The starting design is an 86-residue minibinder modelled against a periplasmic chaperone from Bacteroidota, or possibly one domain of that protein. It lies along the target's helices, making contact through its first and third helices and nearby loops.

Target: MTKSIKLLAIIFILATGAIQAQTLKFGHINSTQLLTQMPETKMADSTLQKFGTTLEAQLKTMTNEYQSKVTEFRANEATMSEPIKEAKAKEINDLETRIQDFQESAQTSLQKKKEEIYTPIIKKAEDAIKGIAKEKGYSYIFDTSVGVVLYAQESDDIMPLVKAKLGLK

Starting design: RKEIAQKIEERMEEVARQLEEEAEEGDEEDAERLRRFADIFRRQLSQFRELVSEEDPYAFLRNPKATRLILSLFFLSFFLQVYLLF

A model of the two together, with the target as the first chain:
């Protein structure tokens, strides 16, 4: 190529590079650390713990009844007729079934309760992060709580901005 | 009793499986501890299954070890499920 054609090609390459050069602004935040500092999370933890304690108390009541009935069966078996032994054994077996059914129901209720009380808190944190990203012109915000970010500059940490937006401190 | 034992067994196997899954996601020290709990749980379940298979329909109720075992399985299952929730 003539020298003029080579110069035009160089200018075109530089011009296309300048057109495609976008300024990307990256931020990061530890979402777990943010959630932990939100007062709603502390209230949610307490609510879930109280709910769990209520379920534990009911389990203890049912297992105490189970132990009592089994102890009574062992103490009185020698004087029971076979129909009475069968009735008492069935009563104990039915209680075992009720305890298992309760444990399954309790597990489902705990999971549902956790989702109900934490989902709006997570949403609030996400909205605040997204709001800061839009206000400050961030292209990406990386969550450092999940262990896939090996390096991030402290100056790119948006935690102070997000906390201020949420009124924390 | 066989129906009840099957239901208990199914629930305990699910808890053991969840412990093993959690162990795969944690660091090595926590993972080894969780696998050890899962092994203990499976051994208790094996002892429970053995006790339920006895011919005498009242043998399970007469055995104080069987009572302690089933109560241990009930409480351990509940507390581990709560632990796994968090």
């Amino acid at each position: 190529m003539t020298k003029s054609i080579k110069l035009l090609a160089i200018i075109f390459i530089l011009a296309t590079g300048a057109i495609q050069a976008q300024t990307l602004k990256f931020g990061h935040i530890n979402s777990t650390q943010l959630l932990t500092q939100m007062p709603e999370t502390k209230m949610a933890d307490s609510t879930l713990q109280k709910f769990g304690t209520t379920l534990e108390a009911q389990l203890k009541t049912m297992t105490n009844e189970y132990q009592s009935k089994v102890t009574e069966f062992r103490a009185n078996e020698a004087t029971m007729s076979e129909p009475i032994k069968e009735a008492k054994a069935k009563e104990i077996n039915d209680l075992e079934t009720r305890i298992q059914d309760f444990q399954e129901s309790a597990q489902t209720s705990l999971q549902k309760k956790k989702e109900e009380i934490y989902t709006p808190i997570i949403k609030k944190a996400e909205d605040a992060i997204k709001g800061i990203a839009k206000e400050k012109g961030y292209s990406y915000i990386f969550d450092t709580s999940v262990g896939v970010v090996l390096y991030a500059q402290e100056s790119d940490d948006i935690m102070p901005l997000v906390k201020a937006k949420l009124g924390l401190k | 009793r066989k129906e009840i034992a099957q239901k208990i067994e199914e629930r305990m196997e699910e808890v053991a499986r969840q412990l093993e899954e959690e162990a795969e996601e944690g660091d090595e020290e926590d993972a080894e501890r969780l696998r050890r709990f899962a092994d203990i749980f499976r051994r208790q379940l094996s002892q429970f299954r053995e006790l339920v298979s006895e011919e005498d329909p009242y043998a399970f109720l007469r055995n104080p070890k069987a009572t302690r075992l089933i109560l241990s399985l009930f409480f351990l299952s509940f507390f581990l499920q709560v632990y796994l929730l968090f």

Helix 3 of the binder lays I70, L71, F74, F75 and F78 against a target surface that includes L55, L59, T63, Y66 and I99, while its C-terminal end reaches target L48 and L110. Binder loop residues Y58 and L61 sit against target F73 and A89. Binder R1, K7 and R62 form salt bridges with target E96, D101 and E77, respectively. All structures and shifts in binding described here come from a computational model that evaluates predicted interfaces, and none is measured.

The first trial, R1D, is expected to reduce affinity sharply. The arginine hydrogen-bonds to target N93 and pairs with E96, whereas the aspartate holds no stable contact, and binder I8 and R11 also lose contacts with target Q100 and Q103. A short, negative side chain is probably a poor partner for this acidic site. The starting design remains the baseline.

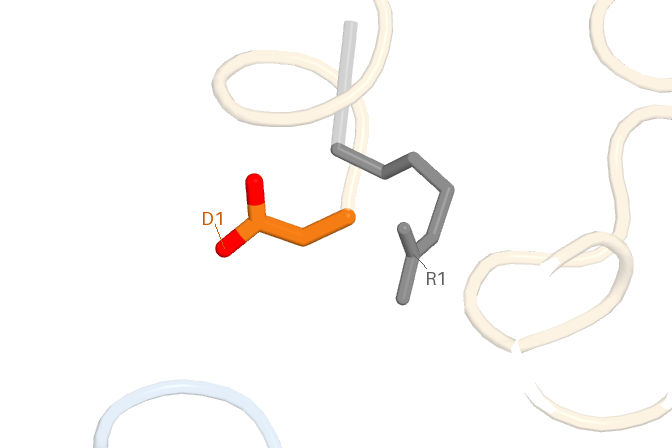
R1D, with the old binder laid onto the new pose and no target residue near enough to draw; close-ups show old side chains in gray, new ones in orange and target residues in blue. These views use one predicted model apiece and draw its polar contacts as dashes; the description keeps to bonds found in a majority of the models.

With K7E/S77A/V82L, predicted affinity falls. Binder L82 gains contact with target L110, and position 77 still only brushes Q103. The glutamate at 7, however, gives up the salt bridge to target D101 and most of the contact with Q100. Charge reversal is a plausible cause, though the trial does not isolate it.

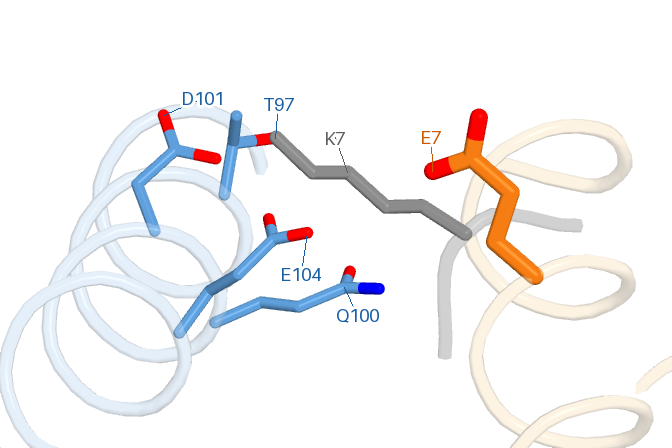
K7E near target T97, Q100, D101 and E104.

R1L/F60Y/L71Q/F75Y is expected to be a much weaker binder. Binder Y60 adds hydrogen bonds to target N93 and E96, and Q71 and Y75 both hydrogen-bond to target T63. In exchange, position 1 again loses its salt bridge, position 71 leaves target Y66 and Q67, and position 75 leaves L59. The new polar bonds apparently cannot offset the lost charge pair and hydrophobic packing.

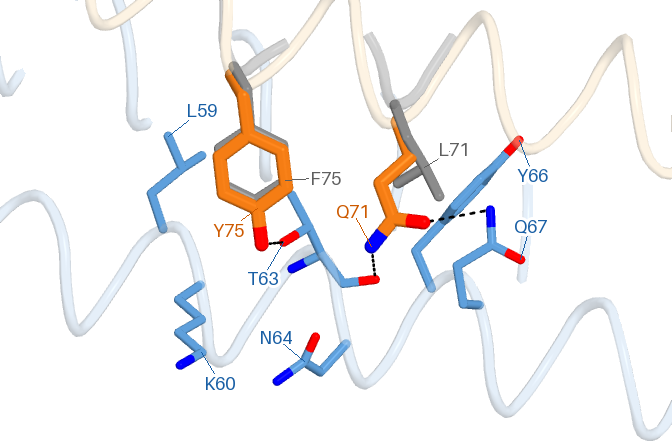
F75Y and L71Q among target L59, K60, T63, Y66 and Q67.

Computed binding goes up with I70T. The isoleucine touches both target Y66 and E96, while the smaller threonine keeps only Y66. Moving a hydrophobic group away from a carboxylate may help, as may the easing of a like-charge approach between binder R62 and target K85. Since the design mostly sheds contacts, these explanations are tentative. I70T enters the baseline.

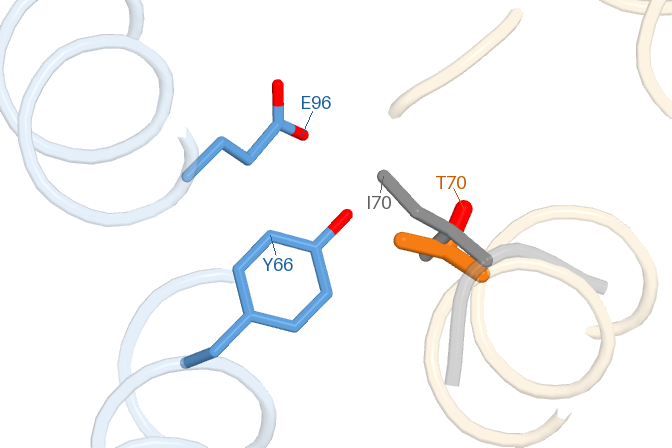
I70T beside target Y66 and E96.

R36E/F60Y/L85A/F86L is predicted to strengthen binding. Binder Y60 hydrogen-bonds to target N93 and E96, using a hydroxyl that phenylalanine lacks. At the C-terminus, A85 rests against target Q107 and L110, and L86 keeps the L48 contact while taking over the backbone hydrogen bond to K114. Position 36 stays outside the interface. The changes cannot be credited separately, and all four are carried forward.

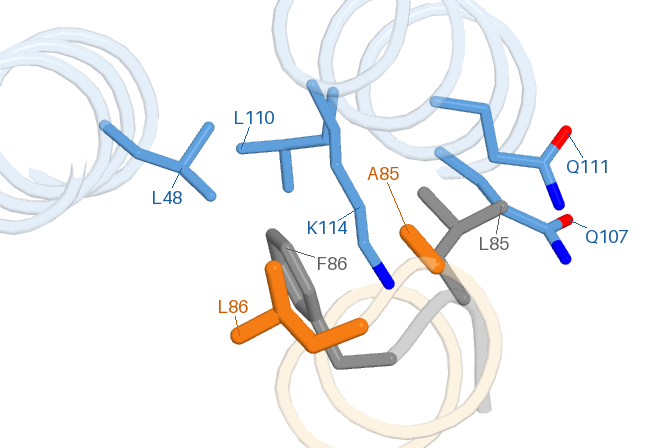
L85A and F86L near target L48, Q107, L110 and K114, with the old binder laid onto the new pose.

For M12L/Y60S/P64W/F75S, predicted affinity falls steeply. Serine at 60 is too short to keep the hydrogen bonds to target N93 and E96, and serine at 75 vacates the surface of L59 and T63. Binder W64 gains contact with target R74, while position 12 is marginal either way. Removing the two aromatic side chains is the likeliest source of the loss.

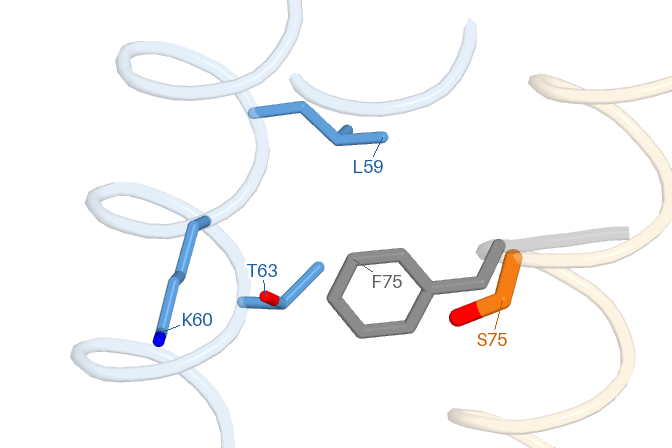
F75S opposite target L59, K60 and T63.

K7Q/F74V/F78A/Q81I is expected to reduce affinity greatly. Binder F74 spans target T63, Y66, E96, I99 and Q100, of which valine retains only Q100. Alanine at 78 loses target L55, E56 and L59, and I81 shifts from Q103 and Q107 to E104. Position 7 has only glancing contacts before and after. The pattern suggests that this stretch of the target needs large hydrophobic side chains to cover it.

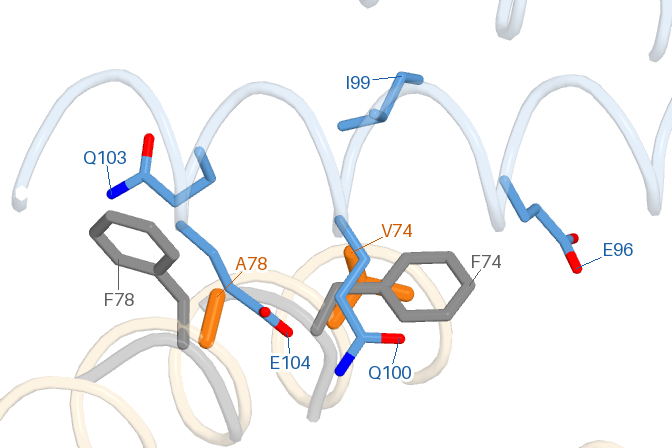
F74V and F78A near target E96, I99, Q100 and Q103, with the old binder laid onto the new pose.

Computed binding drops sharply with R11L/M12Q/P64F/F75K. The model cannot place this variant reliably, so its contacts are unknown. The changes remove the arginine that pairs with target E104 and put a lysine where phenylalanine covers target L59 and T63, close to the positive K60. Either could be costly.

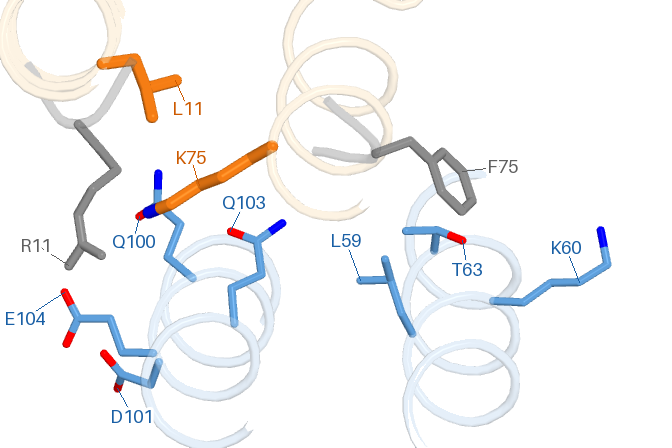
F75K and R11L near target L59, K60, T63 and E104, with the variant laid onto the earlier design's pose.

R62L is predicted to weaken binding. The leucine lies against target F73, R74 and E77 and makes a backbone hydrogen bond to R74, but it cannot form the salt bridge to E77. Binder R11 also loses its pairing with target E104. In this background, the charge pairs seem to be worth more than the wider contact.

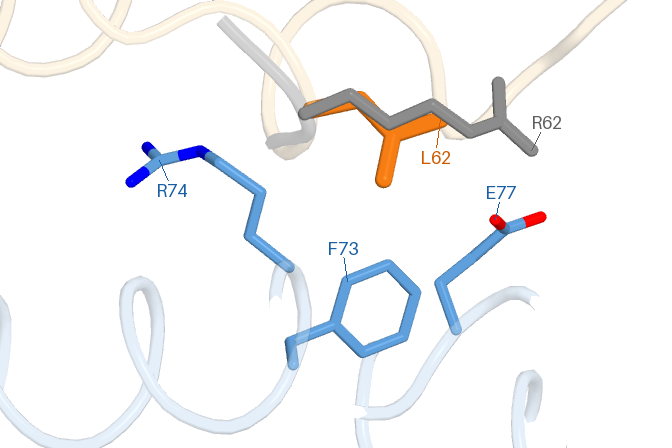
R62L beside target F73, R74 and E77.

I4P/Q81L/V82M is expected to enhance affinity. Binder P4 and L81 keep their predecessors' partners, target N93 for the former and Q103 and Q107 for the latter. The longer, flexible M82 extends beyond target L110 to A106 and Q107. Helix 1 also gains hydrogen bonds, from the I8 backbone to target Q100 and from Q18 to target Q107. Fuller hydrophobic coverage may explain the gain, although no change is tested alone. This variant becomes the baseline.

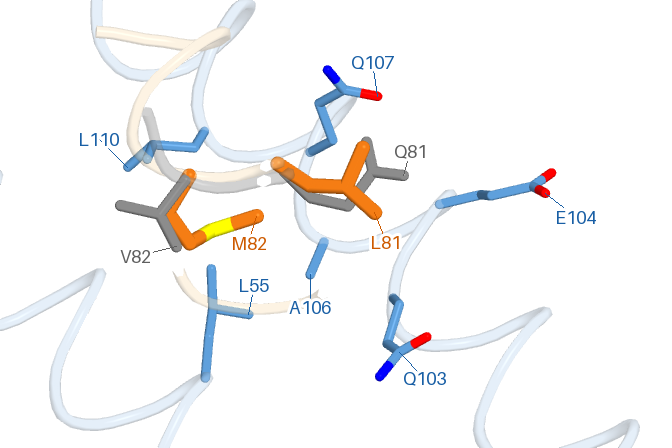
V82M and Q81L near target Q103, A106, Q107 and L110.

K7R/Q18R/R62L leaves predicted affinity about level. Binder R18 keeps the hydrogen bond to target Q107 and adds a salt bridge to E104, but binder R11 loses its own bridge to that glutamate. L62 again trades the charge pair with target E77 for wider contact, and R7 only grazes the target. Gains and losses may cancel, and the baseline stands.

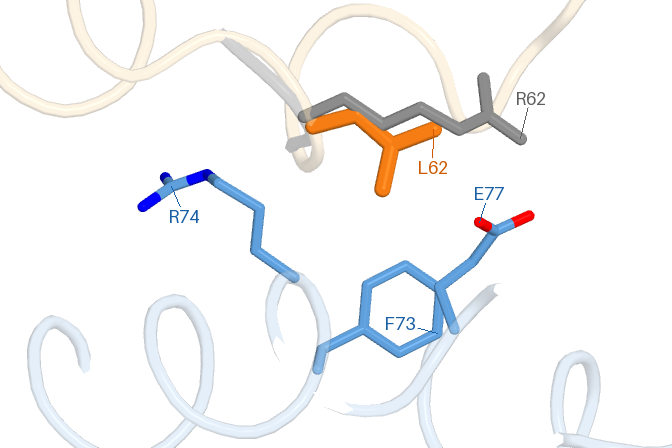
R62L against target F73, R74 and E77.

M12L/Y58M/L61W/F78A is expected to be a far weaker binder. No dependable docking arrangement emerges, so only the baseline contacts offer clues. Tryptophan may be too bulky for the space that binder L61 fills among target F73, A89 and I92, and methionine removes the ring lying on target K85 and A89. F78A again removes the side chain covering target L55 and L59.

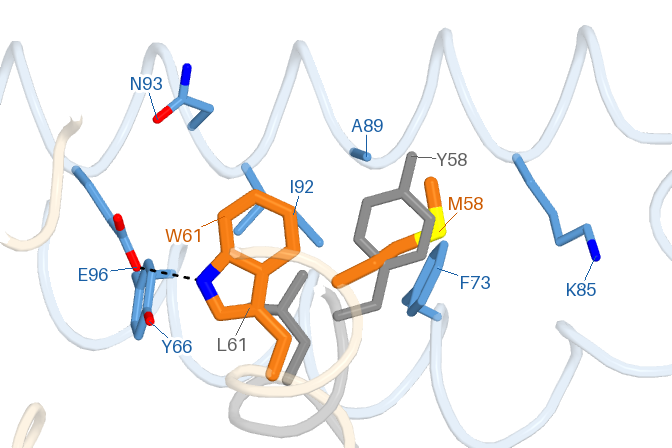
L61W and Y58M near target F73, K85, A89 and I92.

With M12L/L81I/A85R/L86I, computed binding goes down. Binder I81 retains target Q103 and Q107, but R85 loses the close fit of alanine against L110 and Q111, and I86 no longer reaches L48. Position 12 loses its faint contact, and binder R11 loses its salt bridges to target D101 and E104. A long, charged residue at 85 may fit poorly, though the cause is not isolated.

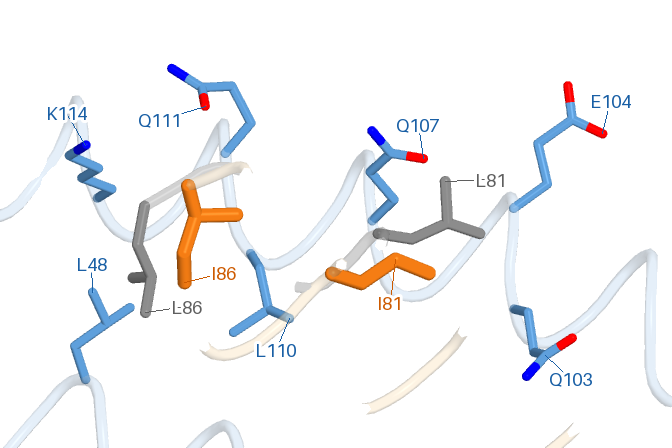
L86I and L81I near target L48, Q103, Q107 and L110.

K2E/K7R/Q18R is expected to leave affinity essentially unchanged. Binder R7 hydrogen-bonds to target T97 and R18 again pairs with E104, while position 2 stays clear of the target. Meanwhile, binder I8 loses its backbone bond to target Q100 and A85 loses contact with Q107. The extra polar contacts bring no net predicted benefit, and the baseline is kept.

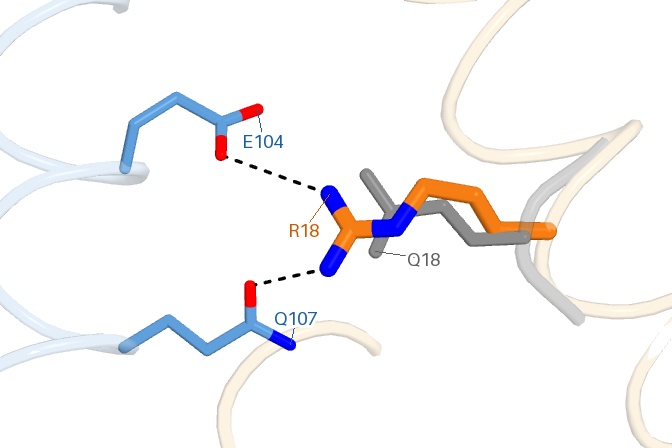
Q18R beside target E104 and Q107.

Predicted affinity falls with R62L/F78Y/A85V. Binder Y78 hydrogen-bonds to the backbone of target E56 but loses L55, and L62 once more forfeits the salt bridge to target E77. V85 keeps the contacts of alanine and takes the backbone bond to target K114 from binder L86, while Q18 loses its bond to target Q107. The lost charge pair and hydrophobic contact may both contribute.

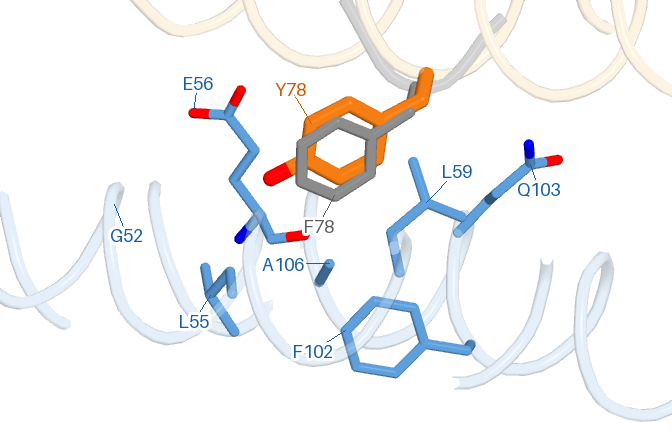
F78Y near target L55, E56, L59 and Q103.

The best design overall is the baseline established in the tenth trial, carrying I4P/R36E/F60Y/I70T/Q81L/V82M/L85A/F86L. Its interface is modelled with confidence, and it is expected to be a much stronger binder than the starting design.

Final design: RKEPAQKIEERMEEVARQLEEEAEEGDEEDAERLREFADIFRRQLSQFRELVSEEDPYAYLRNPKATRLTLSLFFLSFFLLMYLAL

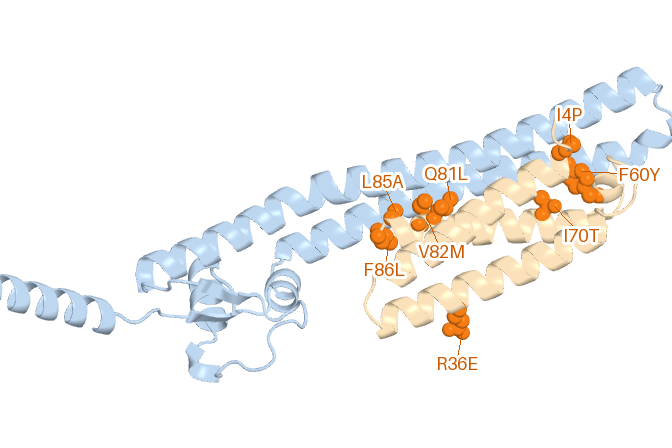
The final complex, with the target in pale blue, the binder in pale orange and side chains that differ from the start as orange spheres.

Against this target, the predictions favor a hydrophobic face on helix 3, with binder L71, F74, F75 and F78 covering target L55, L59, T63, Y66 and I99. Every variant that shrinks these residues or makes them more polar fares worse, although always alongside other changes. Position 70 does better with threonine than isoleucine. Near target L48, Q107 and L110, the favored combination is binder L81, M82, a small A85 and L86. In the loop, binder Y58 and L61 cover target K85, A89, F73 and I92, and Y60 supplies a hydroxyl to target N93 and E96.

Around this core, the predictions favor positive side chains facing the target's acids, with binder R11 at D101 and E104 and binder R62 at E77. R1 is also worth keeping, since aspartate there is strongly disfavored in the starting design, although R1 is not among the final contacts. Further arginines at 7 and 18 show no clear advantage. The changes to avoid are acidic residues facing target E96 or D101, bulky replacements at binder positions 61 and 85, and hydrogen bonds gained at the expense of the central hydrophobic packing.